# Fitting a nanobody to 4-oxalocrotonate tautomerase

An asparagine in a surface loop of 4-oxalocrotonate tautomerase from Marinomonas mediterranea offers a partner both hydrogen bonds and a place to rest an aromatic ring. This enzyme is our target, and the starting nanobody takes up both offers.

Target sequence: MPLVRIYVDQTRSDAETASLSNTLQECLVSDFNVPRDDQFHIIHKLDRTQRTINTSYAMPKGKQRSNDWILIEITGGKPRLKEMKARFYKVAATKISVALNIDPADIMFVLSHNHIEDWSFSHGDIATLPKEA

Starting nanobody: QVQLQESGGGLVQPGGSLRLSCAASGFTSSLLNPRWYRQAPGEEREFVAFINYDSDFINYADSVKGRFTISRDNGKNTLYLQMNSLKPEDTAVYFCVAIGPLSPTSWGQGTQVTVSS

Co-folded model of the target and the binder:
């Protein structure tokens, strides 16, 4: 159910953004129990005029953001436990960093959630929870 | 505003070794998350190795894993690439790349590595 928006520098290739999207989906499957085919990712390639970022805010001492900075926005249909989110951020940042050859310090997540009734996947039909939910 | 100068390239026999260096200079220079790339004649530039500022995250292209070692000396603003067990396929111009916080990516001029039997 997550809708994902991924914001990268405009110099990222289509192959790189595809690798990022698929890597993130594997993490959503393994750590958030998202079905594998529940993949709705939107890629935004931004130039410098489309973003203003602080290089040091909320960073460990001595770390800086670079032009490799990536923002990953995730809107889910339900809340998740803090421990699950903490594990997901760490695992996903590590795997994306390997896939794109960037510092994990350049990867930023924002996770939000609403309710399943706030979703309509098709035909104007309200979304419903799976039976085991 | 950061200037990058590669050195250490040359001609070597297969199985040999070379050590590349990249010195950074300039007004506000720092090797922030630098990389090595290479380009063979008629080919696209290819990623080789990455090291972050603290050397706590390192990654290599599959083609060079186990043979190449990236390292850095932050006191000298210098990036290194130790290349062992060189193959003819490693023949290329090797480029040092530095990523600034808010400035465009900086590329060095390149250094030629030729592995010839």

All structures and binding effects here are predicted by computation, and none is measured in a laboratory. Each candidate makes substitutions in the template, the best nanobody so far.

## Around the target's Asn67 and Asp68

The binder's Ser103, in the CDR3 loop, hydrogen-bonds through its backbone to the target's Asn67. What does S103G do? The candidate ranks about level, and the template stays. Glycine keeps the backbone bond, so the serine side chain probably adds little.

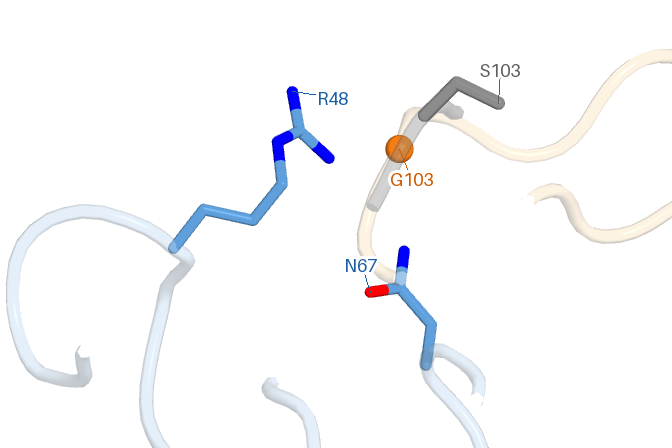
S103G beside the target's Arg48 and Asn67, with the old side chain gray, the new one orange and target residues blue. Only one of the repeated predictions is pictured each time, with dashes for its possible hydrogen bonds; the text follows the consensus of the predictions, so the two can differ.

In CDR1, Arg35 forms a salt bridge with the target's Asp68 and hydrogen-bonds to the backbone of Asn101, our opening asparagine, but lies near the target's like-charged Arg12. Is R35M a good trade? It brings a large predicted loss. The nanobody can no longer be placed reliably, which suggests that the polar bonds outweigh any repulsion.

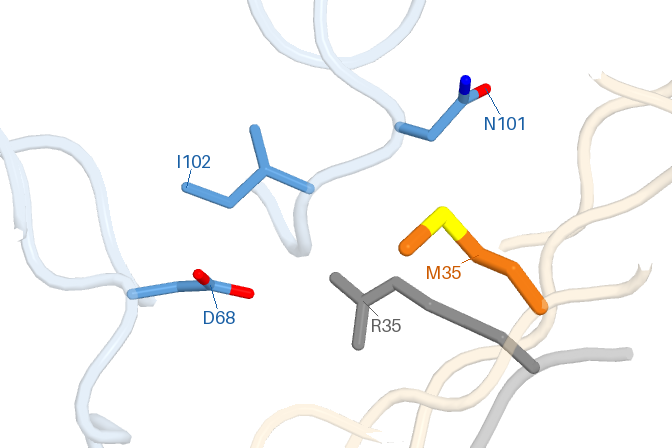
R35M with the target's Asp68, Asn101 and Ile102.

What about N33L/F50Q/I99V/G100N? The binder's Phe50, in CDR2, lies against the target's Asn101, Ile102 and Asp103, and Ile99, in CDR3, against Ser66 and Asn67. The binder's Asn33 and Gly100 only graze the surface. This candidate ranks far lower and has no dependable pose. Losing the phenylalanine ring may matter, but the four effects cannot be separated.

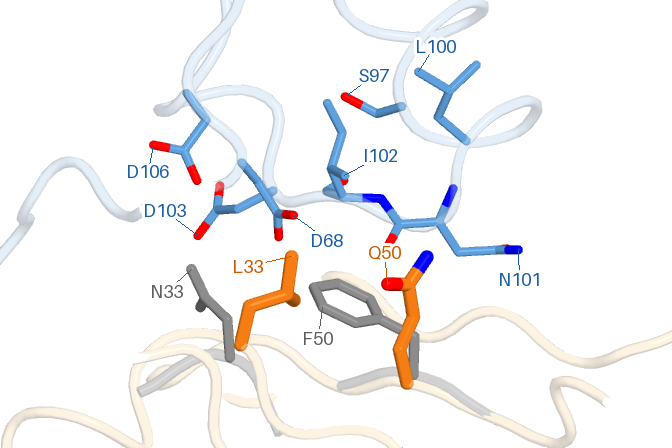
F50Q and N33L laid onto the template's pose, near target residues including Asn101, Ile102, Asp103 and Asp106.

Thr105, in CDR3, has no lasting contact with the target. Can T105D make a difference? The modelled interaction gets stronger, and this becomes the template. The aspartate forms a salt bridge with the target's Arg48 and a hydrogen bond with Asn67, which also gains a bond from the binder's Gly100 backbone. The carboxylate apparently engages polar partners that threonine leaves unused.

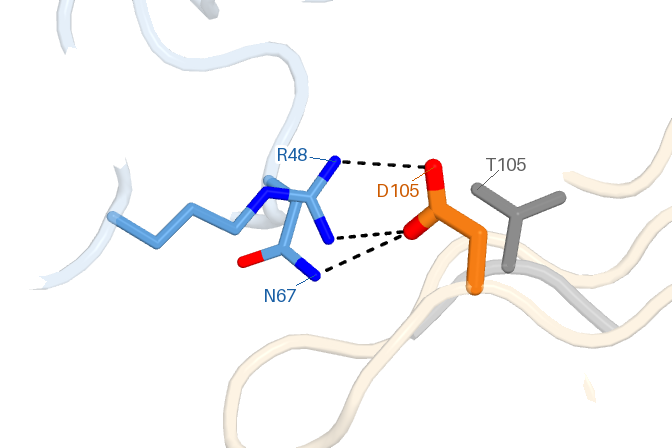
T105D with the target's Arg48 and Asn67.

## The Asn101 loop and the CDR3 edge

The binder's Phe50 covers the target's Asn101 loop, while its neighbour Asn52 touches and hydrogen-bonds to Asp103 there. How does F50L/N52L fare? It ranks far lower, with no convincing placement. Leucine offers neither a flat ring nor a hydrogen-bonding side chain, and either absence could contribute.

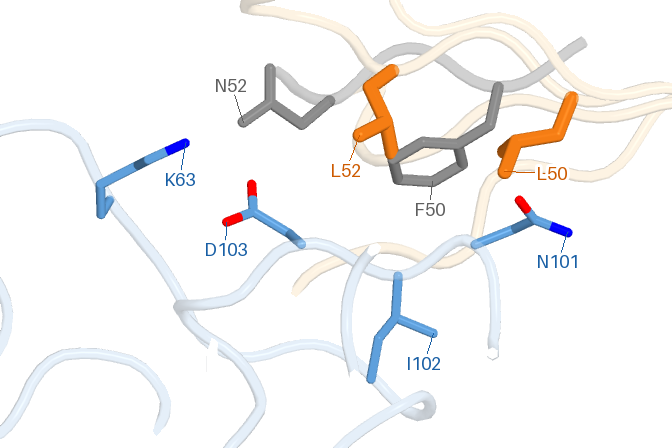
F50L/N52L with the target's Lys63, Asn101, Ile102 and Asp103.

And F50L/L102I, which leaves Asn52 alone and instead alters a CDR3 leucine resting on the target's Thr55? The result is a predicted loss. Leu50 only brushes the target's Asn101 and Ile102, and the binder's new isoleucine merely skims Asn67, although its Phe57 picks up Asp103. Looser packing at either substituted position is a plausible cause.

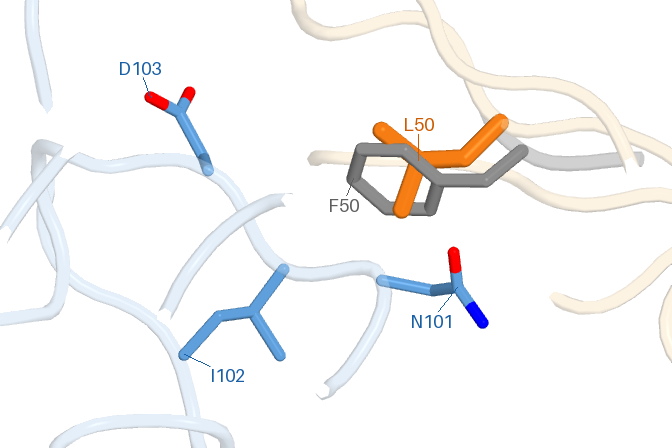
F50L with the target's Asn101, Ile102 and Asp103.

Back at the binder's Ser103, with its backbone bond to the target's Asn67, what does the charge of S103D bring? The ranking hardly moves, so serine stays. A salt bridge to the target's Arg48 replaces the backbone bond, perhaps an even exchange.

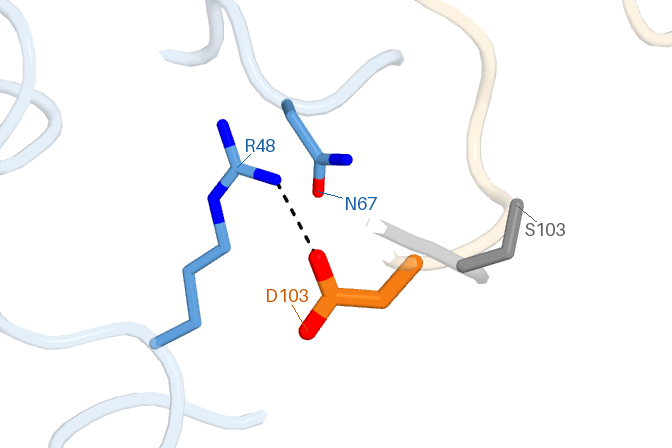
S103D with the target's Arg48 and Asn67.

Phe50 rests on a largely polar stretch of the target, Asn101 to Asp103. Would F50N suit it? The modelled interaction gets much weaker, and the pose becomes uncertain. This lone substitution isolates position 50, where a broad ring seems to supply packing that a small amide cannot.

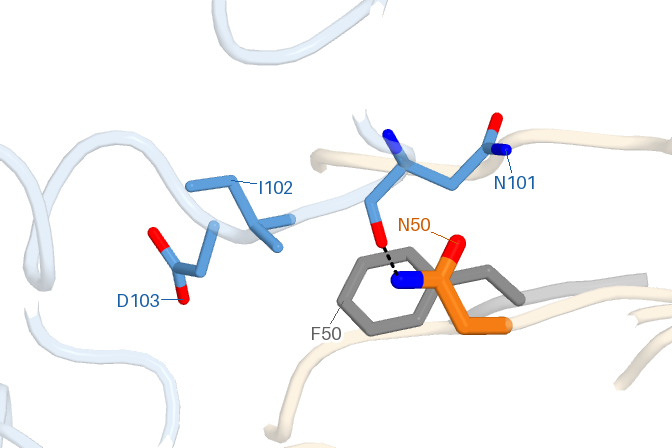
F50N with the target's Asn101, Ile102 and Asp103.

## The Gln64 loop and the Val98 helix

In CDR3, Pro101 sits against the target's Thr55, and Ser103 still bonds to Asn67. What comes of P101T/S103G? It ranks higher, and both substitutions enter the template. Thr101 lightly touches the target's Thr55 and the stretch from Gln64 to Asn67, Gly103 keeps the backbone bond, and the binder's Ile99 now reaches Asp68. A more flexible loop may settle better. Since S103G alone is neutral in the starting design, the gain probably comes from P101T or the pairing.

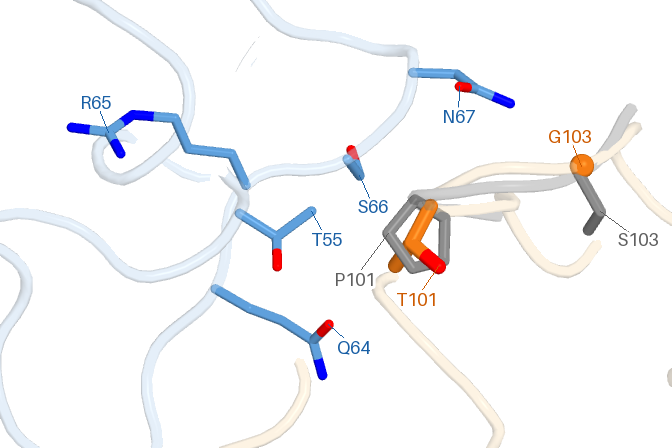
P101T/S103G with the target's Thr55 and Gln64 through Asn67.

Leu32, in CDR1, leans on the target's Gln64 and Ser66. What happens with L32N? The prediction is essentially unchanged, and the template keeps leucine. Asn32 only grazes Ser66, while the binder's Leu102 settles against Thr55. The old packing may be dispensable, or the new contact may offset its loss.

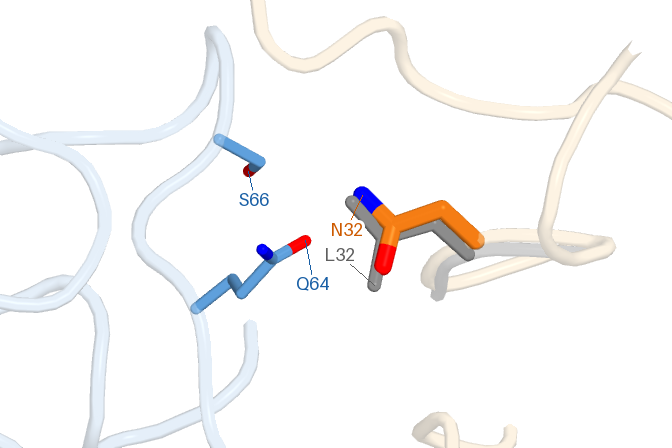
L32N with the target's Gln64 and Ser66.

Phe57, in CDR2, lies on the target's helical residues Ser97, Val98 and Pro104, while the binder's Thr101 skims the Gln64 loop. Where does F57L/T101I land? It ranks lower. Ile101 fits against the target's Thr55 and Gln64, but Leu57 makes only glancing contact. The binder's Phe50 also loses Asp103, and its Asp56 loses a salt bridge to Lys63. The smaller side chain may loosen CDR2, though neither substitution is tested alone.

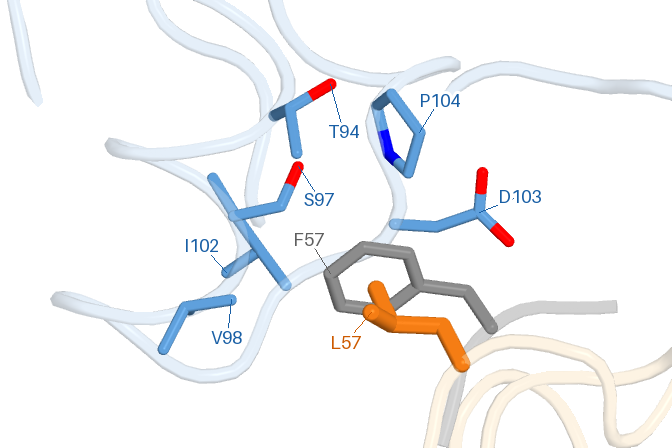
F57L with target residues including Ser97, Val98 and Pro104.

What should we expect from S29F/L32N/Y53S/L102T, spread over all three binding loops? Of the old residues, only Leu32 has steady contacts, with the target's Gln64 and Ser66. The predicted gain is large, and all four substitutions join the template.

Ser53 hydrogen-bonds to the backbone of the target's Gly62. The binder's Leu31 now rests on Gly62 and Gln64, and its Thr101 on Gln64. Phe29 and Asn32 make no lasting contact, Thr102 brushes the target's Arg48, and the binder's Asp105 loses its salt bridge. Smaller side chains may let the nanobody nestle against the Gly62 to Gln64 stretch, but no single substitution can take the credit.

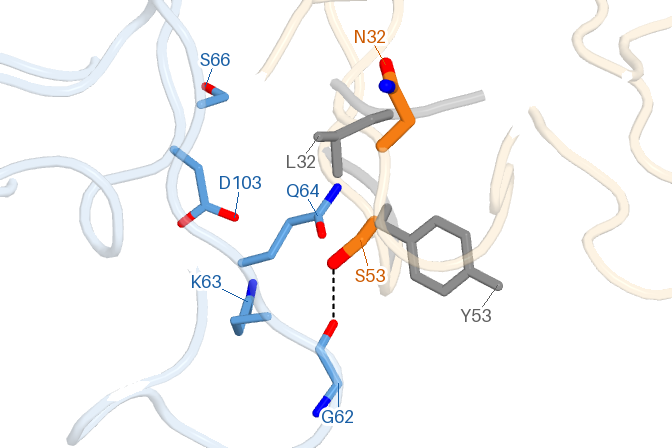
L32N and Y53S with target residues including Gly62, Lys63 and Gln64.

## The target's charged Lys63, Arg48 and Asp68

The binder's Asp56 pairs with the target's Lys63, and its Thr102 just reaches Arg48. Does D56N/T102I shift the balance? The candidate ranks about the same and is not kept. Asn56 only grazes Lys63, and the isoleucine touches Arg48 as faintly as threonine does. The binder's Asp54 also bridges to Lys63, which may be enough.

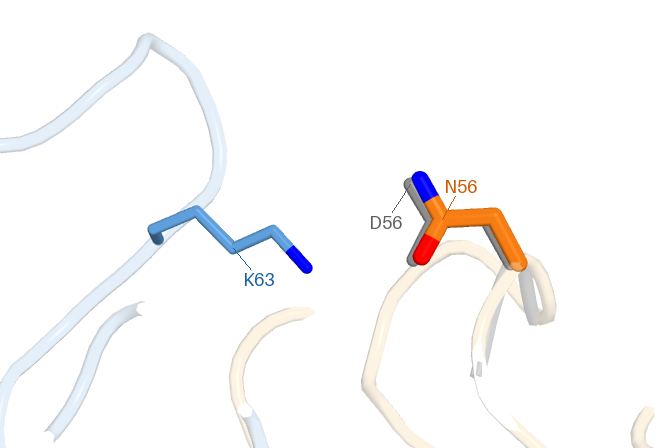
D56N with the target's Lys63.

The binder's own Pro104, in CDR3, has only faint contact with the target's Arg48 and Asn67. What would a large ring do there, in P104F? The modelled interaction weakens sharply. The pose shifts, and Phe104 finds no steady partner. The binder's Leu31 and Ser53 leave Gly62 and its Phe50 leaves Asp103, while new contacts form with the target's Asn67 and Ile102. Proline may hold the loop in shape, or phenylalanine may be too bulky.

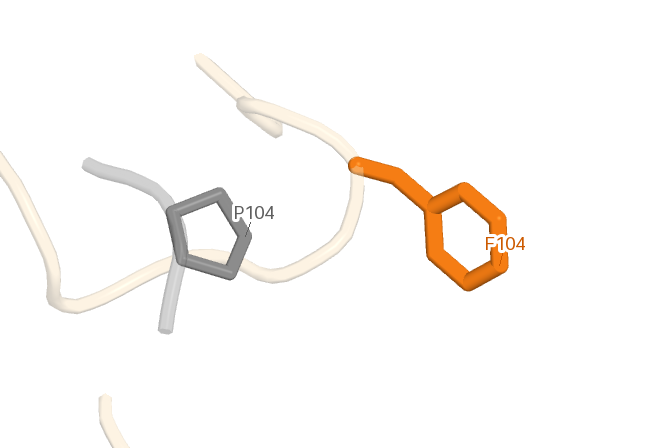
P104F, with the old binder laid onto the new pose.

How does R35T/F57Y/G100R/T102N compare? The binder's Arg35 holds the target's Asp68 and Asn101, Phe57 covers the Val98 patch, Gly100 bonds through its backbone to Asn67, and Thr102 skims Arg48. The candidate ranks far lower, with no trustworthy pose. Removing Arg35 could suffice, as R35M suggests, but the other substitutions may contribute.

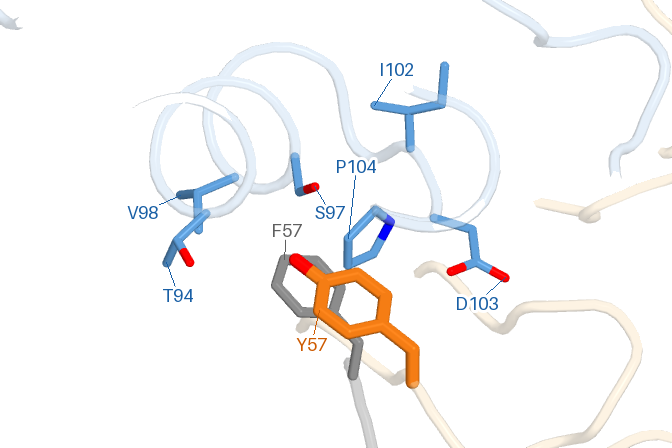
F57Y with target residues including Ser97, Val98 and Pro104.

## The whole interface

The best design is the S29F/L32N/Y53S/L102T candidate, which also inherits T105D and P101T/S103G. It ranks far higher than the starting nanobody, and its interface is predicted with confidence.

Final nanobody: QVQLQESGGGLVQPGGSLRLSCAASGFTFSLNNPRWYRQAPGEEREFVAFINSDSDFINYADSVKGRFTISRDNGKNTLYLQMNSLKPEDTAVYFCVAIGTTGPDSWGQGTQVTVSS

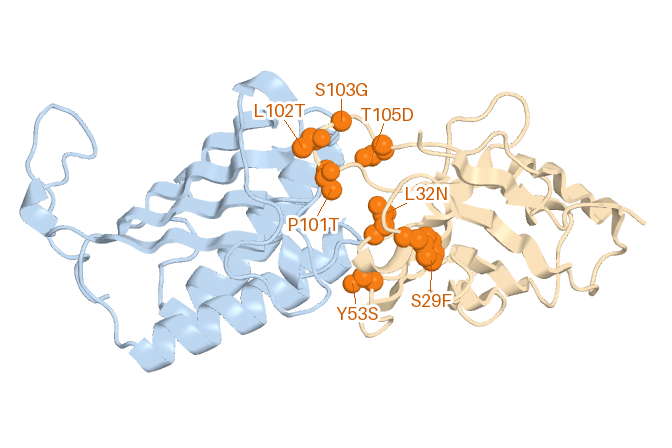
The final complex, with the target pale blue, the binder pale orange and side chains that differ from the start as orange spheres.

So what does this target want? The predictions favor arginine at binder position 35, bonding to the target's Asp68 and Asn101, and phenylalanine at 50, lying across Asn101 to Asp103. With less direct evidence, they favor keeping the binder's Asn52 as a hydrogen-bond partner for Asp103 and its Phe57 on the Val98 patch.

Along the target's Gly62 to Asp68 loop, the favored binder has a small hydrogen-bonding residue at 53, an acid near Lys63, and packing from Leu31, Ile99 and Thr101. It meets the target's Asn67 with aspartate at 105 and the backbones of Gly100 and Gly103.

The predictions argue against removing the binder's Arg35, shrinking its Phe50 or Phe57, or putting a bulky ring in place of its Pro104. Extra salt bridges bring no automatic predicted gain, and a residue that scarcely meets the target may still support the whole pose.